# Designing a nanobody against a bacterial anti-sigma factor antagonist

The target, an anti-sigma factor antagonist: MSYKEEVHGDVYVLVIKGKLMGGSETTEIHDRVKELAAVGVKRVVLDLGQVKWMNSSGLGALMSSLTTMKNGGGDLRLSSVAEKVESLLMITQLMKIFKTFENIDKAVKSFHEEKPA

The starting nanobody, numbered sequentially along its chain: QLQLVESGGGLVQAGGSLRLSCTASGFTLYMGWFRQGPGKEREFVASIDVLGESIYYADSVKGRFTISRDNAKNTLYLQMNSLKSEDTAVYYCAAAKYEPSERLENAEYWGKGTRVTVSS

Predicted structure:
């Protein structure tokens, strides 16, 4: 199983296990995000705390997952991004596209921030 | 819509060099180049993924052409060295936005092309 799922109120957290290097592990993540979007989930966190390595296919899955959530009127945010993965997001210009947080708790709380009028 | 704009084409003598550029309007997982010579079908030239981990070349250009990308500028490059008259073609930038497409076999996004003419 390439992830474990946790539900924090109306926020779904996918705790990613192992490497995002393509193949079935990577497609399982995006497929789950598509399922959640299809049933009306608006708030998803991908926790990358156990992800030490990622390749281009993994980055593609992050982008397609974000796009899936945005198309459904929701958002997808990242937690626990390790130094190597952060560097990949920086050199691909994805750090400015994703909202990243130190841990799951902060990412979940970020969806509960007050919004302007 | 993702937009791709090529530049850098021109007239060059055989044995010379030319560098093509393609600027993308957003994130692309794979980018690359195709070319279409006079009276010929469009053919694959080279491709590269967003991290530079997967790089592919057509046999006809290996060792002479180098593909690269600068993600800060969303720009793809093709350095063409040791040019031959057979390299004369319109060169098209192509991209796959989110899914792997190693030789861009299912590319959905295309530029309008830039003309390269190699004179003898």
């Amino acid at each position: 199983m390439s992830y474990k799922e946790e539900v924090h109120g109306d926020v779904y957290v996918l705790v990613i296990k192992g490497k995002l290097m393509g193949g079935s592990e990577t497609t399982e993540i995006h497929d789950r995000v598509k399922e959640l979007a299809a049933v009306g989930v608006k708030r998803v966190v991908l926790d990358l705390g156990q992800v030490k390595w990622m390749n281009s296919s993994g980055l593609g899955a992050l982008m397609s997952s974000l796009t899936t959530m945005k198309n459904g009127g929701g958002d997808l945010r990242l937690s626990s991004v390790a130094e190597k993965v952060e560097s990949l997001l920086m050199i691909t210009q994805l750090m400015k596209i994703f909202k990243t947080f130190e841990n799951i708790d902060k990412a979940v709380k970020s969806f509960h921030e007050e919004k302007p009028a | 819509q993702l937009q791709l704009v090529e530049s850098g084409g021109g007239l060059v003598q055989a044995g010379g060099s030319l560098r093509l550029s393609c600027t993308a309007s957003g994130f692309t997982l794979y980018m690359g180049w195709f070319r279409q010579g006079p009276g010929k079908e469009r053919e694959f030239v080279a491709s590269i993924d967003v991290l530079g981990e997967s790089i592919y070349y057509a046999d006809s250009v290996k060792g002479r052409f180098t593909i690269s990308r600068d993600n800060a500028k969303n720009t793809l490059y093709l350095q063409m060295n040791s040019l031959k008259s057979e390299d004369t073609a319109v060169y098209y930038c192509a991209a796959a936005k989110y899914e792997p497409s190693e030789r861009l076999e299912n590319a959905e996004y295309w530029g309008k092309g830039t003309r390269v003419t190699v004179s003898s």

All structures and binding outcomes here are computed, not measured.

## The helix around target Ser56

Binder Leu29 rests against target Ser56 and Gly60, while Pro100 grazes Ser57. Following L29A+P100A, how does binding compare with the starting design?

It is predicted to be far better, and this candidate becomes the working design. Ala29 keeps only target Ser56, and Ala100 makes no lasting contact. Binder Phe27 gains target Leu59 and Gly60, and Tyr30 gains Ser56, although binder Glu53 and Tyr98 lose contacts. A smaller residue 29 may let its neighbors settle closer, but neither substitution is tested alone.

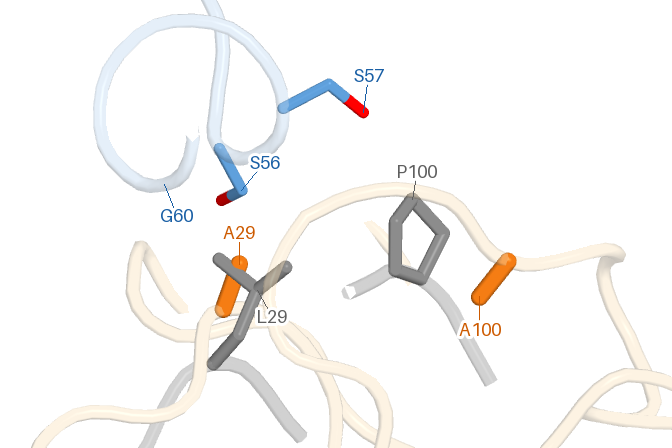
L29A+P100A, with old side chains gray, new ones orange, and target Ser56, Ser57 and Gly60 blue. Throughout, dashed lines are the polar contacts of just the one model drawn; a bond that most other predictions lack is treated as absent in the text.

Binder Phe27 covers target Leu59, Gly60, Met63 and Leu94; Tyr30 hydrogen-bonds to target Ser57, and Glu99 to the target's Gly23 backbone. Is F27I+Y30S+E99K harmful or helpful?

Very harmful, by prediction. No reliable binding arrangement emerges, perhaps because two aromatic rings and an acidic hydrogen-bond acceptor vanish together.

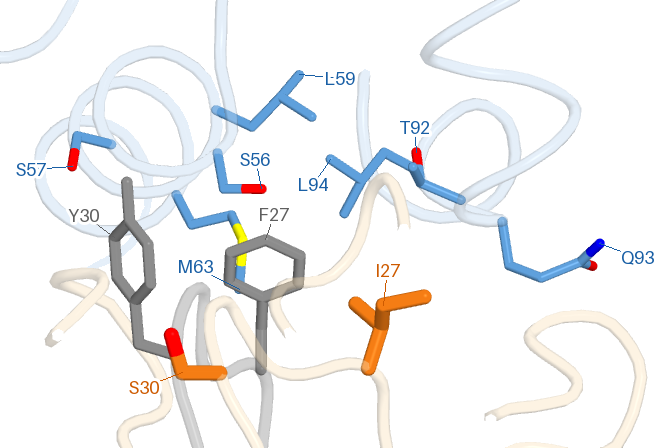
F27I+Y30S beside target Ser57, Leu59, Met63 and Leu94.

Binder Ala29 touches target Ser56, Glu99 holds target Gly23, and Tyr98 lies across target His30, Ser57, Gly60, Ala61 and Ser64. With A29L+Y98G+E99G, would binding suffer?

Yes, predicted binding suffers greatly. The glycines make almost no contact. Leu29 regains target Gly60, while binder Phe27 and Tyr30 lose their recently gained packing, suggesting that leucine props them away.

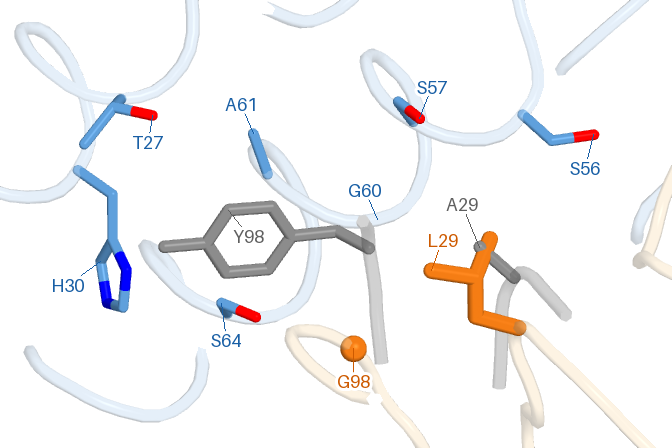
A29L+Y98G beside target His30, Ser56 and Gly60.

Binder Leu51 nestles among target Asn55, Leu59, Leu88 and Thr92, while Tyr30 and Tyr98 hydrogen-bond to target Ser57. Does Y30F+L51N+Y98D strengthen, weaken or preserve binding?

It weakens binding sharply, by this estimate, and leaves the complex uncertain. Losing the Tyr30 hydroxyl and making two packing residues more polar could both contribute.

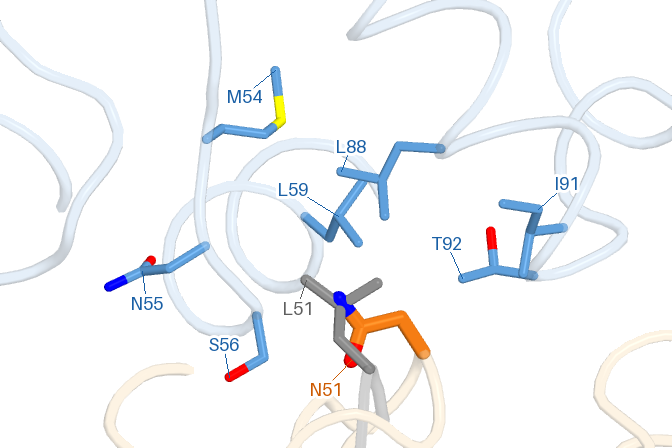
L51N among target Asn55, Leu59, Leu88 and Thr92.

## The target's Gly23 loop and the neighboring helix

Binder Tyr98 hydrogen-bonds to target His30, and Glu99 to target Gly23. Can Y98G+E99G, with Ala29 retained, be regarded as beneficial?

No, it is predicted to be detrimental. The glycines only brush target Gly60 and Ser57. The setback is smaller than with A29L included, which supports alanine over leucine at position 29.

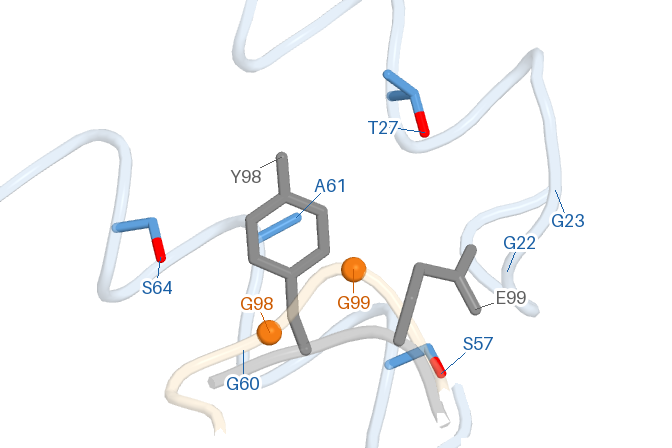
Y98G+E99G near target Gly23, Ser57 and Gly60.

Binder Ala29 sits against target Ser56, and Glu99 reaches target Gly23. Is A29Q+E99S expected to increase affinity?

No; a large decrease is expected, and the binder cannot be placed reliably. Glutamine may crowd the helix, while serine is probably too short to reach the loop.

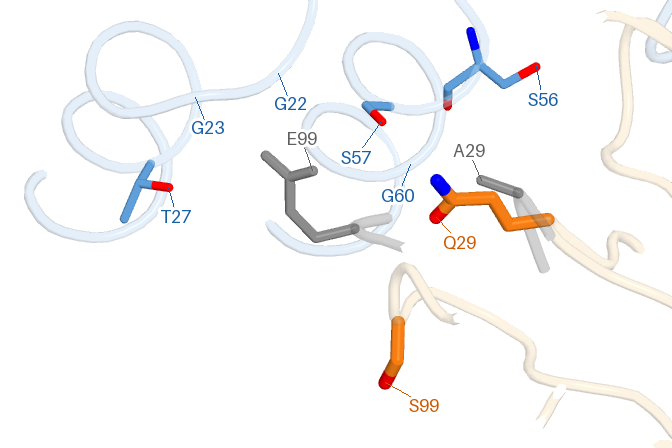
A29Q+E99S near target Gly23 and Ser56.

Binder Phe27 lies on the target's hydrophobic Leu59, Met63 and Leu94, while Lys97 skims target Gly60 and Ser64. Following F27S+K97Y, how does binding compare with the working design?

Modelled binding is far worse. Tyr97 packs against target Ser64, but Ser27 scarcely reaches the hydrophobic patch, and binder Leu51, Tyr98 and Glu99 lose hydrogen bonds. The new ring apparently cannot compensate for the one removed.

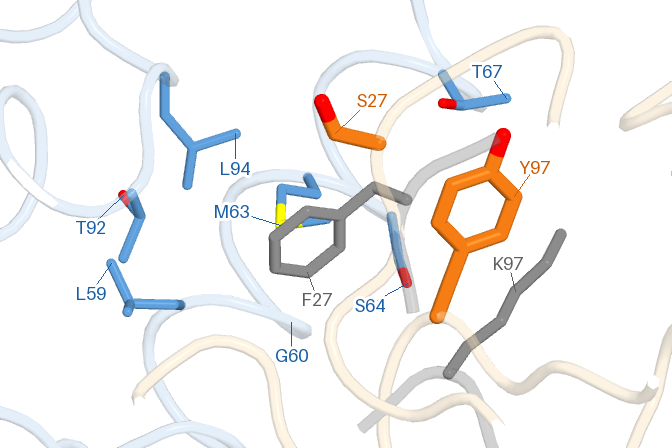
F27S+K97Y beside target Met63, Ser64 and Leu94.

Binder Ala29 meets target Ser56, and Tyr98 spans target His30 and the Ser57 helix. Is A29G+Y98A harmful or helpful?

It is predicted to be very harmful, with no dependable complex to inspect. Glycine may loosen the binder's loop just as the tyrosine's packing is lost.

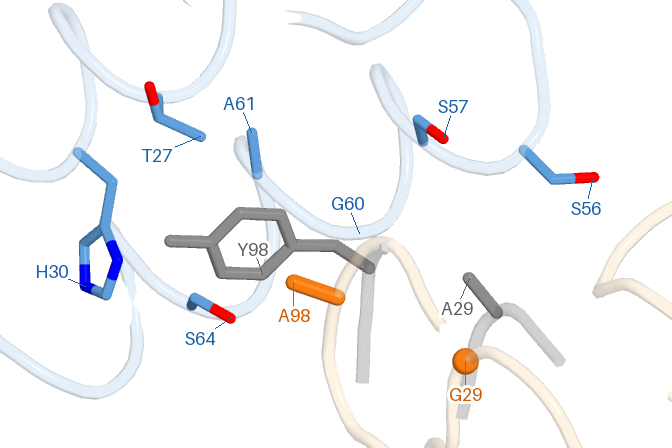
A29G+Y98A near target His30, Ser56 and Ser57.

## Target Leu59, Leu88 and the nearby serines

Binder Tyr30 lies against target Ser56 and Ser57, and Leu51 against target Leu59 and Leu88. With Y30L+L51R, would binding suffer?

Yes, severely, according to the prediction, which finds no convincing fit. Leucine cannot supply tyrosine's side-chain hydrogen bonds, and arginine would bring charge to a largely nonpolar spot.

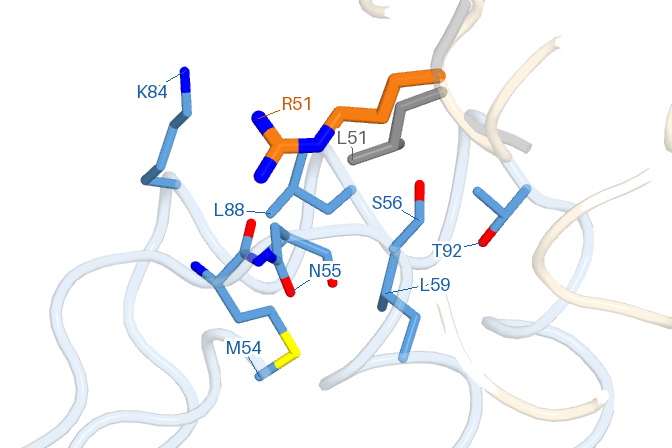
L51R, laid onto the earlier design's pose, near target Leu59, Lys84 and Leu88.

Binder Leu51 also makes a backbone hydrogen bond to target Ser56, while Glu99 holds target Gly23. Does L51T+E99N strengthen, weaken or preserve binding?

It weakens binding greatly, by this estimate. The binder's placement is unresolved, but both replacements are shorter and may fall short of their partners.

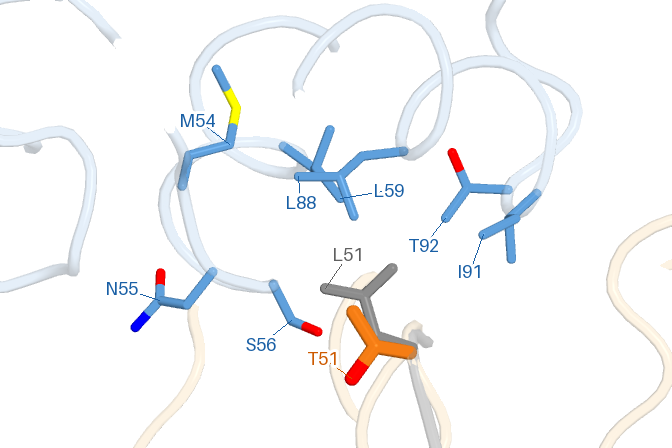
L51T, laid onto the earlier design's pose, near target Ser56, Leu59 and Leu88.

## The surface around target Gly60 and Ser64

Binder Ala29 touches target Ser56, Lys97 grazes target Gly60 and Ser64, and Glu99 bonds to target Gly23. Can A29L+K97R+E99D be regarded as beneficial?

No, it is computed to be strongly detrimental. Arg97 and Asp99 preserve their charges but hold no stable contact, so charge alone seems insufficient. With Leu29 back on target Gly60, binder Phe27 and Tyr30 again lose packing.

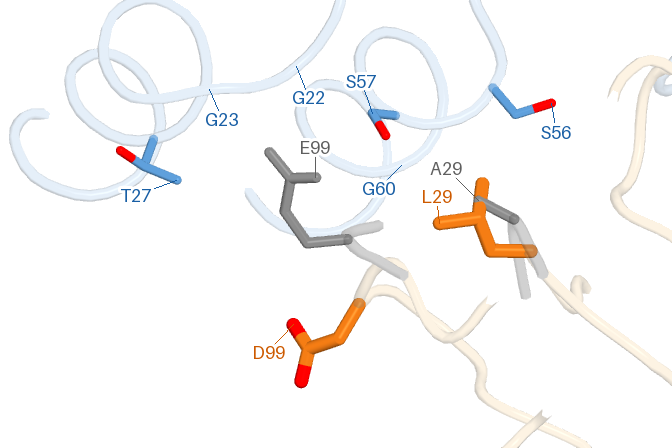
A29L+E99D near target Gly23, Ser56 and Gly60.

Binder Tyr30 and Tyr98 both pack against target Ser57 and hydrogen-bond to it. Is Y30Q+Y98Q expected to increase affinity?

No; a steep decrease is expected, without a trustworthy bound structure. Glutamine can form hydrogen bonds but may not replace a ring's broad surface.

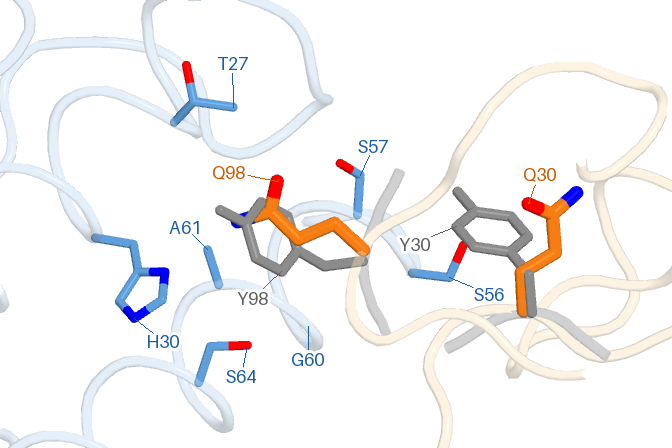
Y30Q+Y98Q beside target His30, Ser56 and Ser57.

Binder Thr28 has no lasting contact, Lys97 skims target Gly60 and Ser64, and Tyr98 lies across target His30 and the Ser57 helix. Following T28A+K97Q+Y98G, how does binding compare with the working design?

It is predicted to be better, and all three substitutions join the working design. Gln97 lightly touches target Ser57, Gly60, Ala61, Met63 and Ser64. Ala28 and Gly98 make no stable contact, and binder Phe27, Ala29 and Leu51 give up some interactions. The contacts do not explain the gain, but Tyr98 is dispensable in this combination.

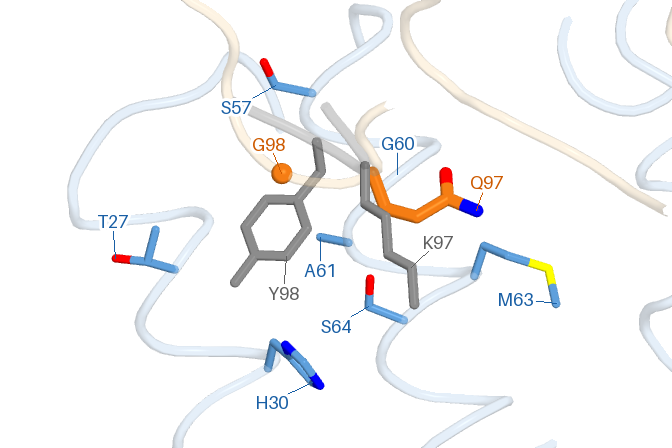
K97Q+Y98G near target His30, Ser57, Gly60 and Ser64.

Binder Ala96 and Gly98 lack regular partners, while Gln97 brushes the target helix. Is A96L+Q97R+G98Y harmful or helpful?

Harmful, by prediction. Tyr98 recovers target His30 and its helix packing, Arg97 grazes target Gly60 and Ser64, and Leu96 finds no partner. The restored contacts do not account for the decline; the cost may lie in the added bulk or charge.

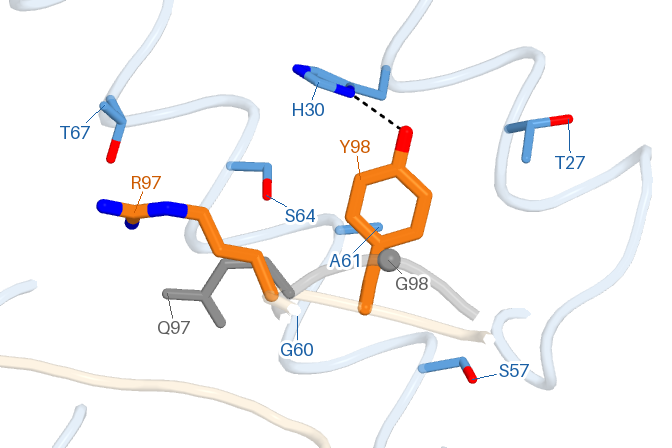
Q97R+G98Y near target His30, Gly60 and Ser64.

## The flanks at target Thr92 and Gly22

Binder Asp49 hydrogen-bonds to target Ser56, Val50 touches target Ser56 and Thr92, and Leu51 meets target Asn55, Leu59 and Leu88. With D49G+V50Y+L51I, would binding suffer?

Yes, predicted binding suffers greatly. Tyr50 adds hydrogen bonds and reaches target Leu94, but Gly49 hardly meets Ser56 and Ile51 loses Leu59. The new bonds apparently cannot replace the original fit.

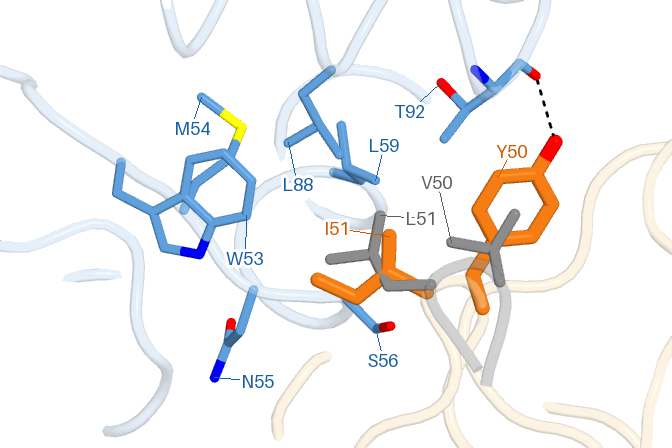
V50Y+L51I beside target Ser56, Leu59, Leu88 and Thr92.

Binder Gln97 skims the target helix, while Glu99 rests on target Gly22 and bonds to Gly23. Does Q97L+E99K strengthen, weaken or preserve binding?

It weakens binding, by this estimate. Leu97 packs against target Ser64, but Lys99 leaves the loop, and binder Tyr30 loses packing with target Ser57. Lysine's side chain cannot accept a backbone hydrogen bond, a plausible part of the cost.

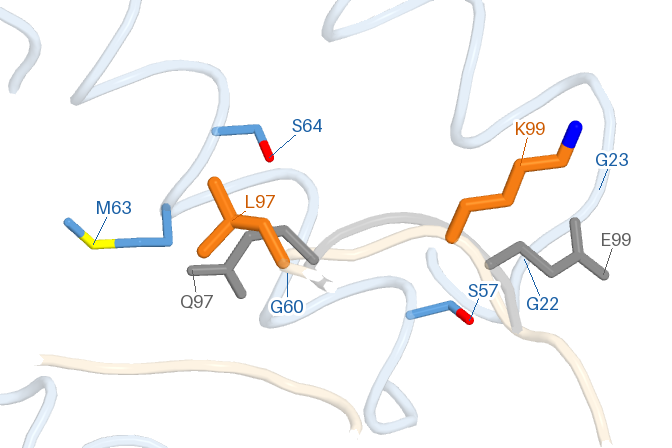
Q97L+E99K near target Gly22, Gly23 and Ser64.

## The whole interface

The best design carries T28A+L29A+K97Q+Y98G+P100A. It has a confidently modelled interface and is predicted to bind far better than the start.

Its sequence: QLQLVESGGGLVQAGGSLRLSCTASGFAAYMGWFRQGPGKEREFVASIDVLGESIYYADSVKGRFTISRDNAKNTLYLQMNSLKSEDTAVYYCAAAQGEASERLENAEYWGKGTRVTVSS

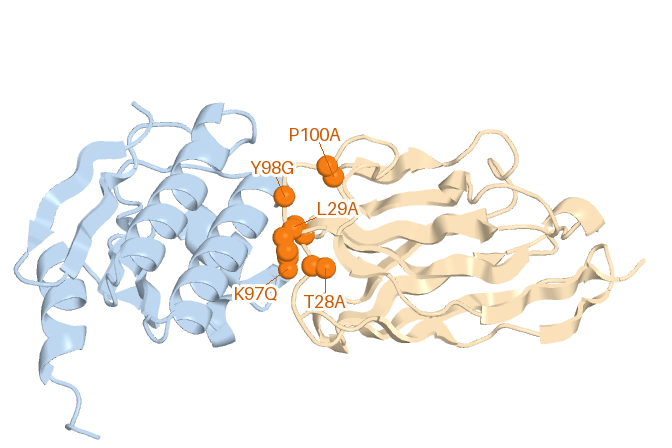
The final complex, with the target pale blue, the binder pale orange and side chains that differ from the start as orange spheres.

The predictions favor hydrophobic packing around a polar center. Binder Phe27 supplies a ring for target Leu59, Met63 and Leu94, while Val50 and Leu51 offer aliphatic surfaces to target Thr92, Leu59 and Leu88. Binder Asp49 and Tyr30 hydrogen-bond to target Ser56 and Ser57, respectively, and the long, acidic Glu99 reaches the target's Gly23 backbone.

Around these, they favor alanine at binder position 29 and the combination of Ala28, Gln97 and Gly98. They disfavor bulk at 29, losing the rings at 27 and 30, polar or charged residues at 51, and shortening or reversing the charge of Glu99. Because the substitutions come in groups, most single-position preferences remain inferences, and added contacts alone do not guarantee better predicted binding.